This site poses a mixed chemical problem: aromatic side chains, which favor burial, lie beside acidic ones, which need water or a polar partner. A binder has to accommodate both.

The target is a bacterial DUF2442 domain-containing protein: MFTEVVKAEYAGGYRVRLWFNDHVEKTVDLENSLRGKVFEPLKNPELFKRFSVKFNTIEWENGADFAPEYLYALPVAD

The starting binder is a 113-residue nanobody: QVQLQESGGGLVQAGGSLRLSCAASGNISSFHSRGWYRQAPGKEREFVAAIHFDGGANYADSVKGRFTISRDNAKNTVYLQMNSLKPEDTAVYYCASDSHRYWGQGTQVTVSS

Structure prediction before any mutation:
Amino acid sequence: MFTEVVKAEYAGGYRVRLWFNDHVEKTVDLENSLRGKVFEPLKNPELFKRFSVKFNTIEWENGADFAPEYLYALPVAD
Amino acid sequence: QVQLQESGGGLVQAGGSLRLSCAASGNISSFHSRGWYRQAPGKEREFVAAIHFDGGANYADSVKGRFTISRDNAKNTVYLQMNSLKPEDTAVYYCASDSHRYWGQGTQVTVSS
Repeated sequence: MFTEVVKAEYAGGYRVRLWFNDHVEKTVDLENSLRGKVFEPLKNPELFKRFSVKFNTIEWENGADFAPEYLYALPVAD
Repeated sequence: QVQLQESGGGLVQAGGSLRLSCAASGNISSFHSRGWYRQAPGKEREFVAAIHFDGGANYADSVKGRFTISRDNAKNTVYLQMNSLKPEDTAVYYCASDSHRYWGQGTQVTVSS
């Protein structure tokens, strides 16, 4: 079974609430995850908020996305 | 367009080792992570290991302590070092990108008892 994000909601700052296909729900903080060429623009909060669930994970219009396994392994954020 | 190419599979005796390679080409600047998956005959494809932009890695419980994932960013290549191989590790091993959008063609690993 593959890890899949089924739903995602913006949770303030650089935090996103994630729902996974195994029914785990958690909020993660992506501030320190926005590294690399395609992720640098997402440090702008207005762009960071504009994600959607595609290919079983979160993706932004510029093509940035995260591996579901990476998101699943992140510590829970408050 | 992205292409992923696996290599390094083969036949090995139980207890032996193999190192798989996954070379990436094309527009790969957006990759955050890459992973290895495997599929044994008659079974579903399963997660093996992934390595992320920060060097962190995740492993399936069945391979922890035996397999190590690593990368060489200069060569756009990810490696899977497989030690202490068991017959149940026999499978086709696939390399995949971040969102599981891009897959390689697979490389056969056969572990004889």

Every structure and binding effect here comes from computation, and none has been measured. Numbering is sequential along each chain, not an antibody scheme. Substitutions are always in the binder, and each design is built on and compared with the best so far, the template.

## Positions 33, 53 and 54

Would a design with Ser33→Ala in CDR1, plus Phe53→Tyr and Asp54→Gly in CDR2, beat the starting binder? Most likely, by a wide predicted margin, so all three enter the template.

Ser33 hardly reaches the target, whereas Ala33 packs against its Phe66 and Ala67 and forms a backbone hydrogen bond to Asp65. The ring at 53 moves from target Ser33, Arg35 and Tyr70 to the Gly36–Phe39 stretch. Position 54 stays peripheral, and binder His32 gains a hydrogen bond to the target's Gly63 backbone. No single substitution can take the credit.

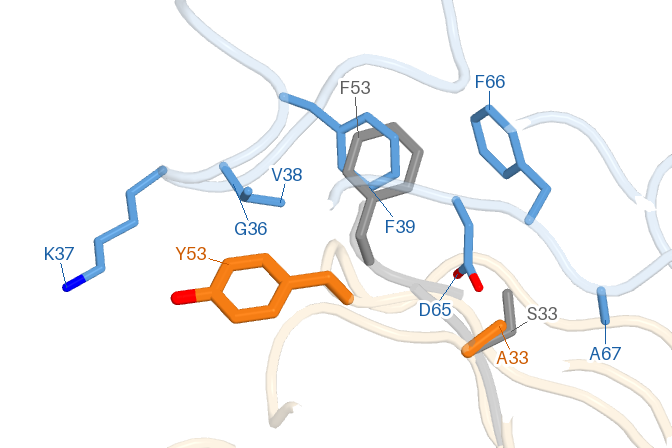
Phe53→Tyr and Ser33→Ala near target Val38, Phe39 and Phe66, with old side chains in gray (laid onto the new pose), new ones in orange and target residues in blue. Only one of the repeated predictions is pictured each time, with dashes for its possible hydrogen bonds; the text goes by what most predictions agree on, which may be fewer bonds.

## Positions 31, 52 and 101

True or false: Phe31→Ile, His52→Phe and Arg101→Pro together boost affinity? False; predicted affinity drops sharply.

In the template, Phe31 rests on target Val38, His52 on Phe39, Phe66 and Tyr70, and Arg101 on Phe55. The new design has no reliable modelled pose, so contacts cannot explain the drop.

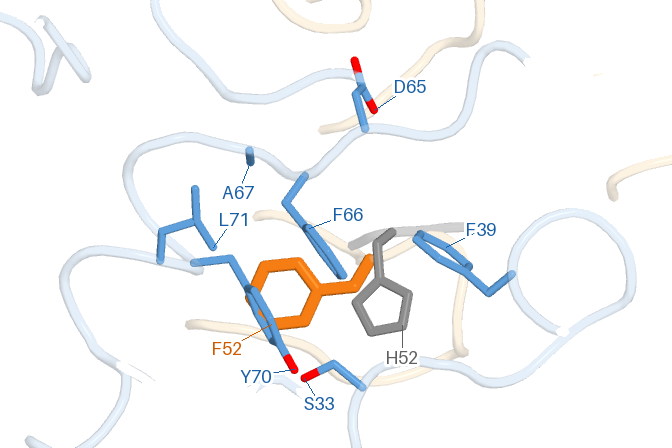
His52→Phe, laid onto the earlier pose, near target Phe39, Phe66 and Tyr70.

## Glutamine at 52

Is there any binding penalty from His52→Gln? None is predicted; it is a bonus, and Gln52 joins the template.

Glutamine gives up histidine's contact with target Phe39, keeps Phe66 and Tyr70, and adds a hydrogen bond to the Ala67 backbone. Its flexible amide seems to suit a polar backbone group set among rings.

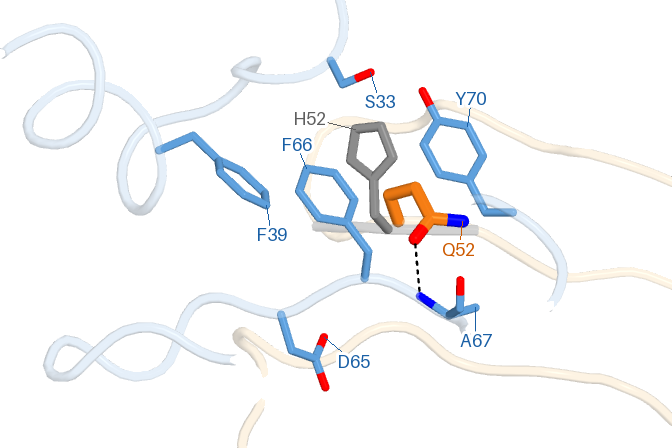
His52→Gln near target Phe66, Ala67 and Tyr70.

## Arginine at 100

Does the binder do better or worse after His100→Arg in CDR3? Much worse, the prediction says.

His100 packs on target Phe2 and hydrogen-bonds to Glu69. Arginine keeps Phe2, forms a salt bridge with Glu69 and bonds to the Thr3 backbone, while target Phe55 trades binder Asp98 for Ser99. These attractive contacts do not account for the loss.

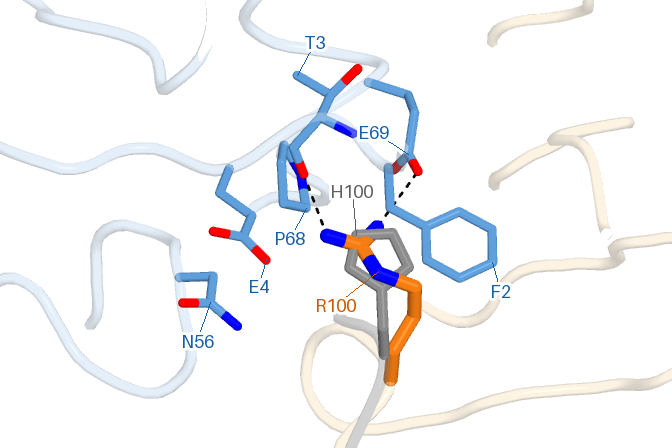
His100→Arg near target Phe2, Thr3 and Glu69.

## Glycine at 98

If Asp98→Gly were built, would it outdo the template? Probably not; it is expected to fall far short.

Asp98 packs on target Phe55 but sits near the like-charged Asp65. Glycine removes both the repulsion and the packing. Binder Ser99 now leans on Phe55 but loses its hydrogen bond to that residue's backbone and its Pro68 contact, suggesting that Asp98 helps shape CDR3.

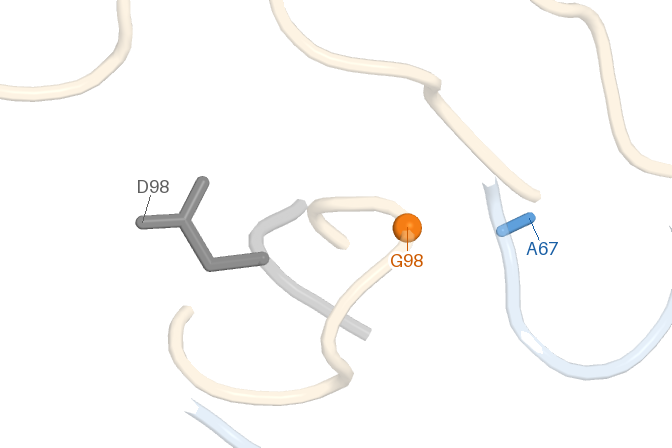
Asp98→Gly near target Ala67, with the old binder laid onto the new pose.

## Positions 31, 32 and 53

Is it true that Phe31→Tyr, His32→Phe and Tyr53→Gln raise affinity? No, computed affinity falls a long way.

Tyr31 only grazes target Val38. Phe32 touches Gly63 but cannot supply histidine's hydrogen bond, and loses Asp65. Gln53 bonds to the target's Lys37 backbone and keeps Val38, but leaves Gly36 and Phe39. Any of these could contribute.

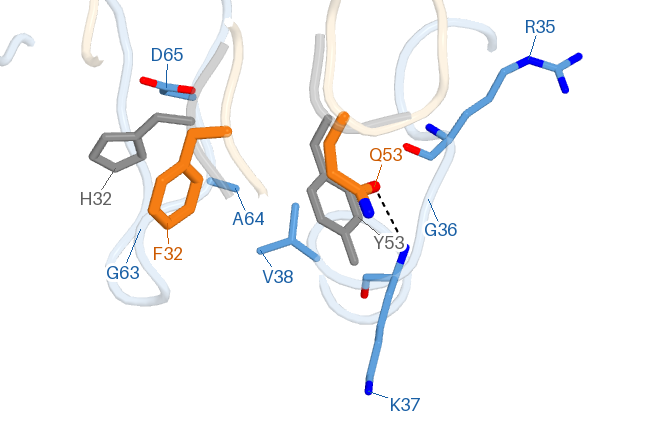
Tyr53→Gln and His32→Phe near target Lys37, Val38, Gly63 and Asp65.

## Leucine at 31

Does Phe31→Leu in CDR1 carry a binding penalty? Yes, a clear one is predicted.

Leucine still packs on target Val38 and also reaches Gly63, so no lost partner explains it. A flat ring may simply cover Val38 better than a branched chain.

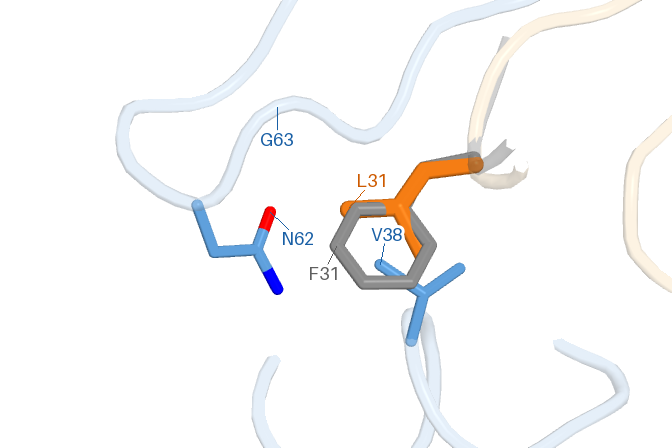
Phe31→Leu near target Val38 and Gly63.

## Tyrosine at 100

Would binding be better or worse with His100→Tyr? Far worse, apparently, in the model.

Tyrosine keeps the target Phe2 contact and Glu69 hydrogen bond, bonds to the Thr3 backbone, and adds packing on Thr3, Pro68 and Glu69. Again the contacts offer no explanation, though both arginine and tyrosine are larger than histidine, hinting at limited room.

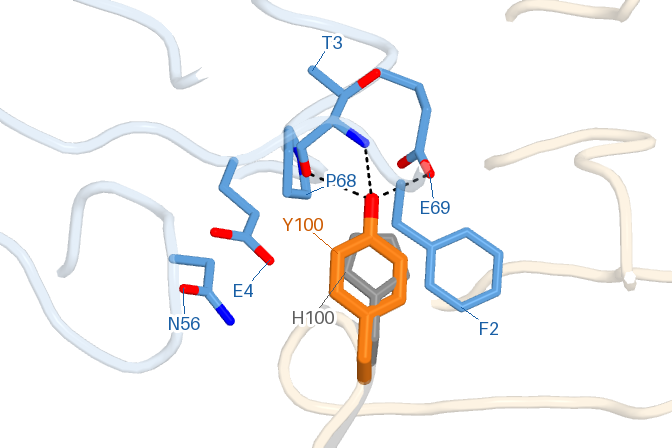
His100→Tyr near target Phe2, Thr3, Pro68 and Glu69.

## Valine at 58

Would Asn58→Val in CDR2 beat the template? Most likely, yes: predicted binding improves, and Val58 is carried forward.

Asparagine hydrogen-bonds to the target's Glu69 backbone and touches Tyr70. Valine gives up the bond and packs on both helical residues, while binder Tyr37 stops packing on Glu69. Nonpolar contact may be worth more here than a hydrogen bond that water can replace.

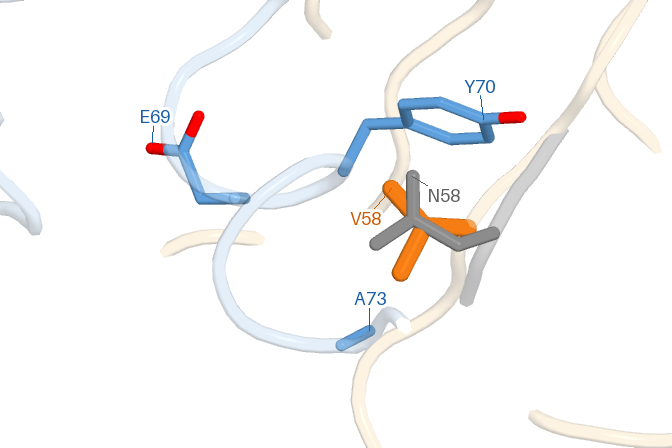
Asn58→Val near target Glu69 and Tyr70.

## Positions 31, 53 and 98

True or false: Phe31→Ala, Tyr53→Arg and Asp98→Ser strengthen binding? False, with a large predicted decline.

Ala31 trades target Val38 for Gly63, and Arg53 retains only Val38 from the ring's patch. Ser98 turns the repulsion with target Asp65 into a hydrogen bond, but Ser99 loses its Phe55 backbone bond. New CDR3 bonds to target Asn56 and Glu4 apparently cannot compensate.

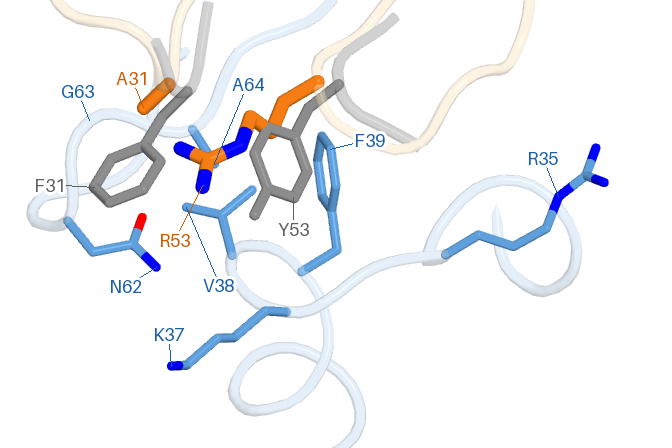
Phe31→Ala and Tyr53→Arg near target Val38, Phe39 and Gly63.

## Arginine at 53

Is there a cost to Tyr53→Arg alone? Yes, predicted binding is weaker.

Arginine keeps target Val38 but loses Gly36, Lys37 and Phe39, and binder Ala33 slips off Phe66. A thin, charged chain probably covers this patch poorly, especially near the target's positive Arg35 and Lys37.

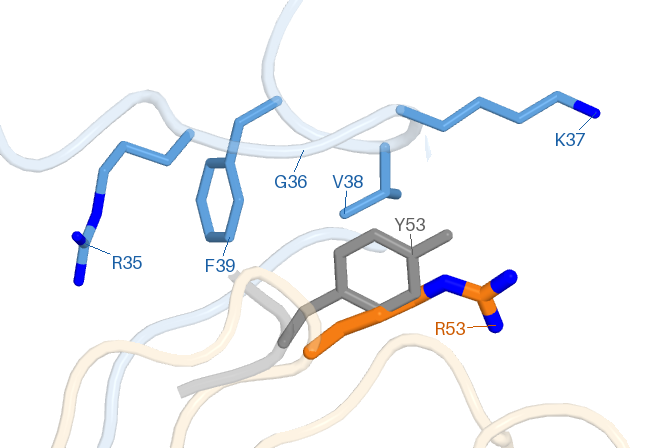
Tyr53→Arg near target Arg35, Lys37, Val38 and Phe39.

## Threonine at 54

After Gly54→Thr, would the nanobody hold the target more tightly or less? Much less tightly, by prediction.

Glycine only brushes target Arg35 and Phe39, while threonine packs on both. However, binder Tyr53 loses Gly36 and Lys37, and Ala33 loses Phe66. The branched side chain may crowd its neighbors or strain the loop.

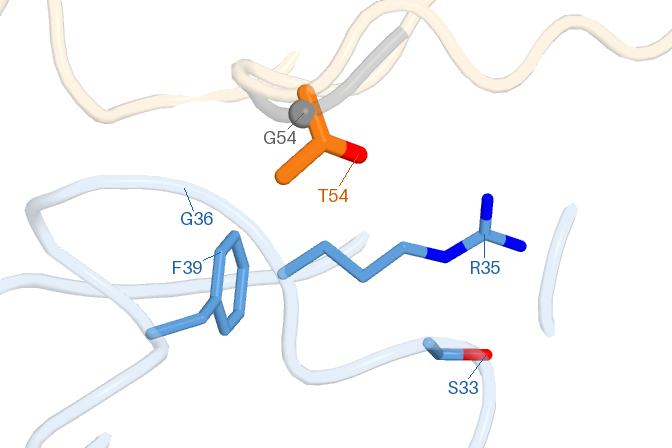
Gly54→Thr near target Arg35 and Phe39.

## Positions 33, 53 and 101

Could Ala33→Thr, Tyr53→Arg and Arg101→Gly together surpass the template? Probably not; the computed shortfall is large.

The pose shifts. Thr33 and Gly101 hold no steady contact, giving up target Asp65–Ala67 and Phe55 respectively. Arg53 leaves the ring's patch for a salt bridge with target Asp65, and binder Phe31 and His32 lose their partners. One ion pair seems a poor exchange for the CDR1 contacts.

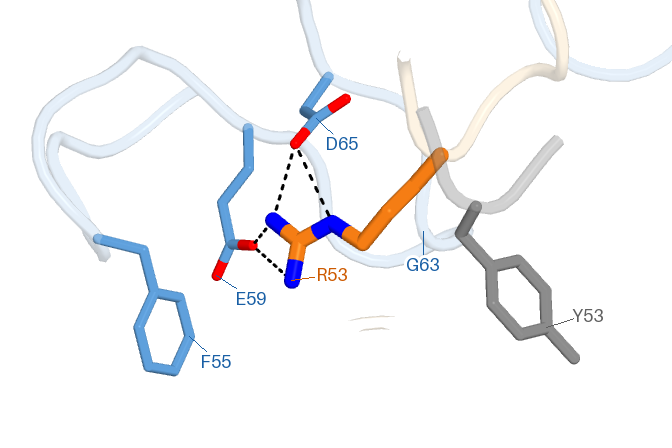
Tyr53→Arg near target Gly63 and Asp65, with the old binder laid onto the new pose.

## Positions 50, 53 and 56

Is it true that Ala50→Gln, Tyr53→Arg and Gly56→Pro, all in CDR2, lift affinity? No, it is predicted to plunge.

In the template, Ala50 skims target Ala67, Gly56 skims Arg35 and Tyr70, and Tyr53 covers Gly36–Phe39. No trustworthy pose emerges afterward, leaving the cause open, although Arg53 alone is less damaging.

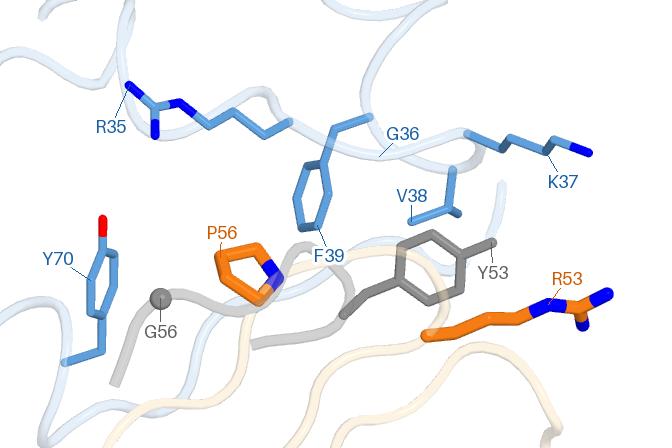
Tyr53→Arg and Gly56→Pro near target Arg35, Val38 and Tyr70.

## Serine at 56

Any binding penalty from Gly56→Ser? Essentially none is predicted, and no bonus either, so the template keeps glycine.

Serine turns a glancing touch on target Tyr70 into packing. There seems to be room for a small side chain, but little reward.

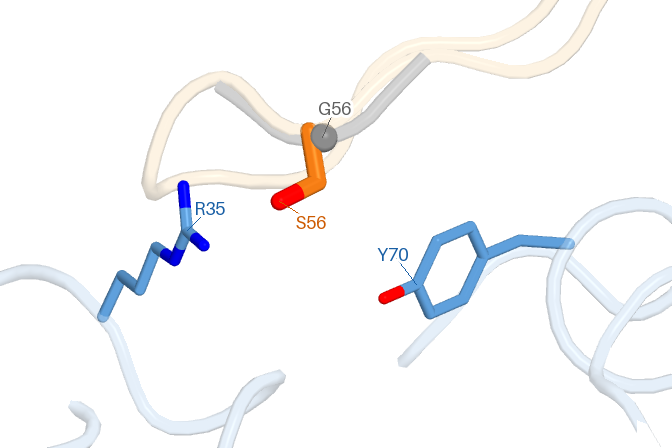
Gly56→Ser near target Arg35 and Tyr70.

## Positions 33, 53 and 99

Better or worse after Ala33→Gly, Tyr53→Phe and Ser99→Gly? Modelled binding is far worse.

Gly33 keeps the backbone bond to target Asp65 but, lacking a methyl, loses Phe66 and Ala67. Phe53 misses Phe39. Gly99 loses serine's bond to the target's Phe55 backbone and its Pro68 packing, although binder His100 gains bonds to Phe55 and Asn56. The glycines may also loosen their loops.

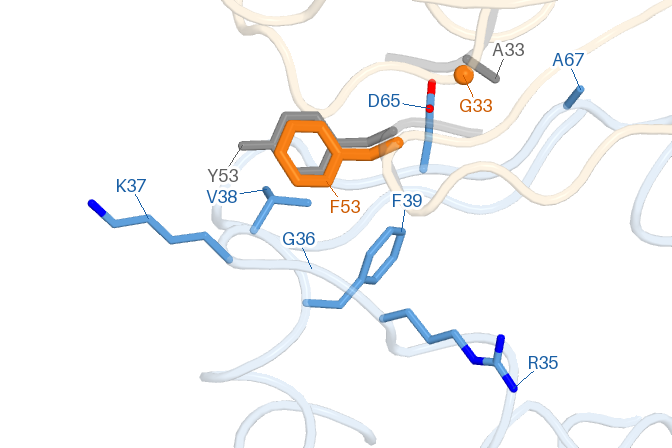
Tyr53→Phe and Ala33→Gly near target Val38, Phe39, Asp65 and Ala67.

## Phenylalanine at 53

Would Tyr53→Phe alone beat the template? Probably not; the two are predicted to be about even, and tyrosine stays.

Both rings cover target Gly36 through Phe39, so the hydroxyl appears dispensable. That points to the glycines in the previous design's loss, and to Ala33, Gly54 or both in the first design's gain.

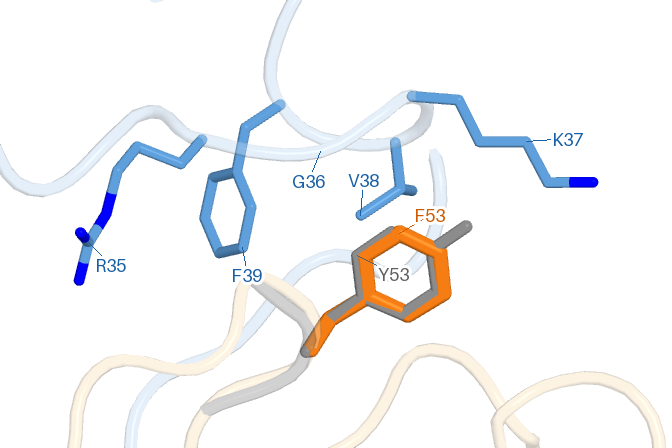
Tyr53→Phe near target Gly36, Lys37, Val38 and Phe39.

## What this target wants

The best design carries Ser33→Ala, His52→Gln, Phe53→Tyr, Asp54→Gly and Asn58→Val. It has a confidently modelled interface and is predicted to bind far better than the starting nanobody.

Its sequence is: QVQLQESGGGLVQAGGSLRLSCAASGNISSFHARGWYRQAPGKEREFVAAIQYGGGAVYADSVKGRFTISRDNAKNTVYLQMNSLKPEDTAVYYCASDSHRYWGQGTQVTVSS

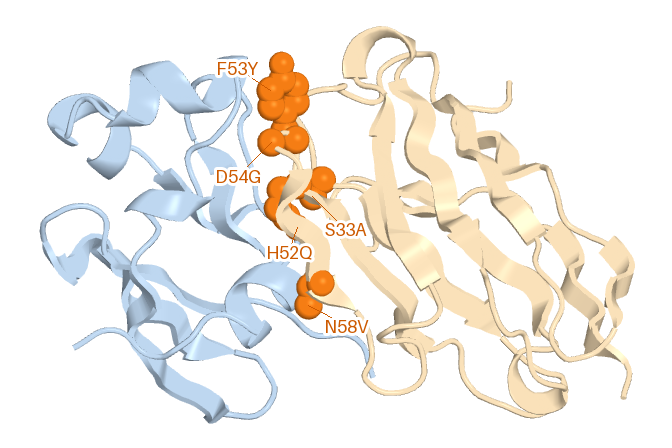
The final complex, with the target in pale blue, the binder in pale orange and side chains that differ from the start as orange spheres.

The predictions favor rings over the target's Val38 patch: phenylalanine at binder position 31, and tyrosine or phenylalanine at 53. They favor glycine at 54, glutamine at 52 to reach the target's Ala67 backbone, and valine at 58 against its Glu69 and Tyr70. Binder His32 and a small Ala33 hold the target's Gly63–Ala67 loop, though neither is tested alone.

In CDR3, the predictions favor keeping Asp98, despite its charge, and His100, with Ser99 and Arg101 contacting target Phe55. The untested framework residues Tyr37, Arg45, Phe47 and Trp103 complete the interface around target Phe2 and Glu69.

The models argue against arginine at 53, branching at 54, larger residues at 100 and glycine at 98. On this surface, an extra contact or salt bridge is no assurance of better predicted binding.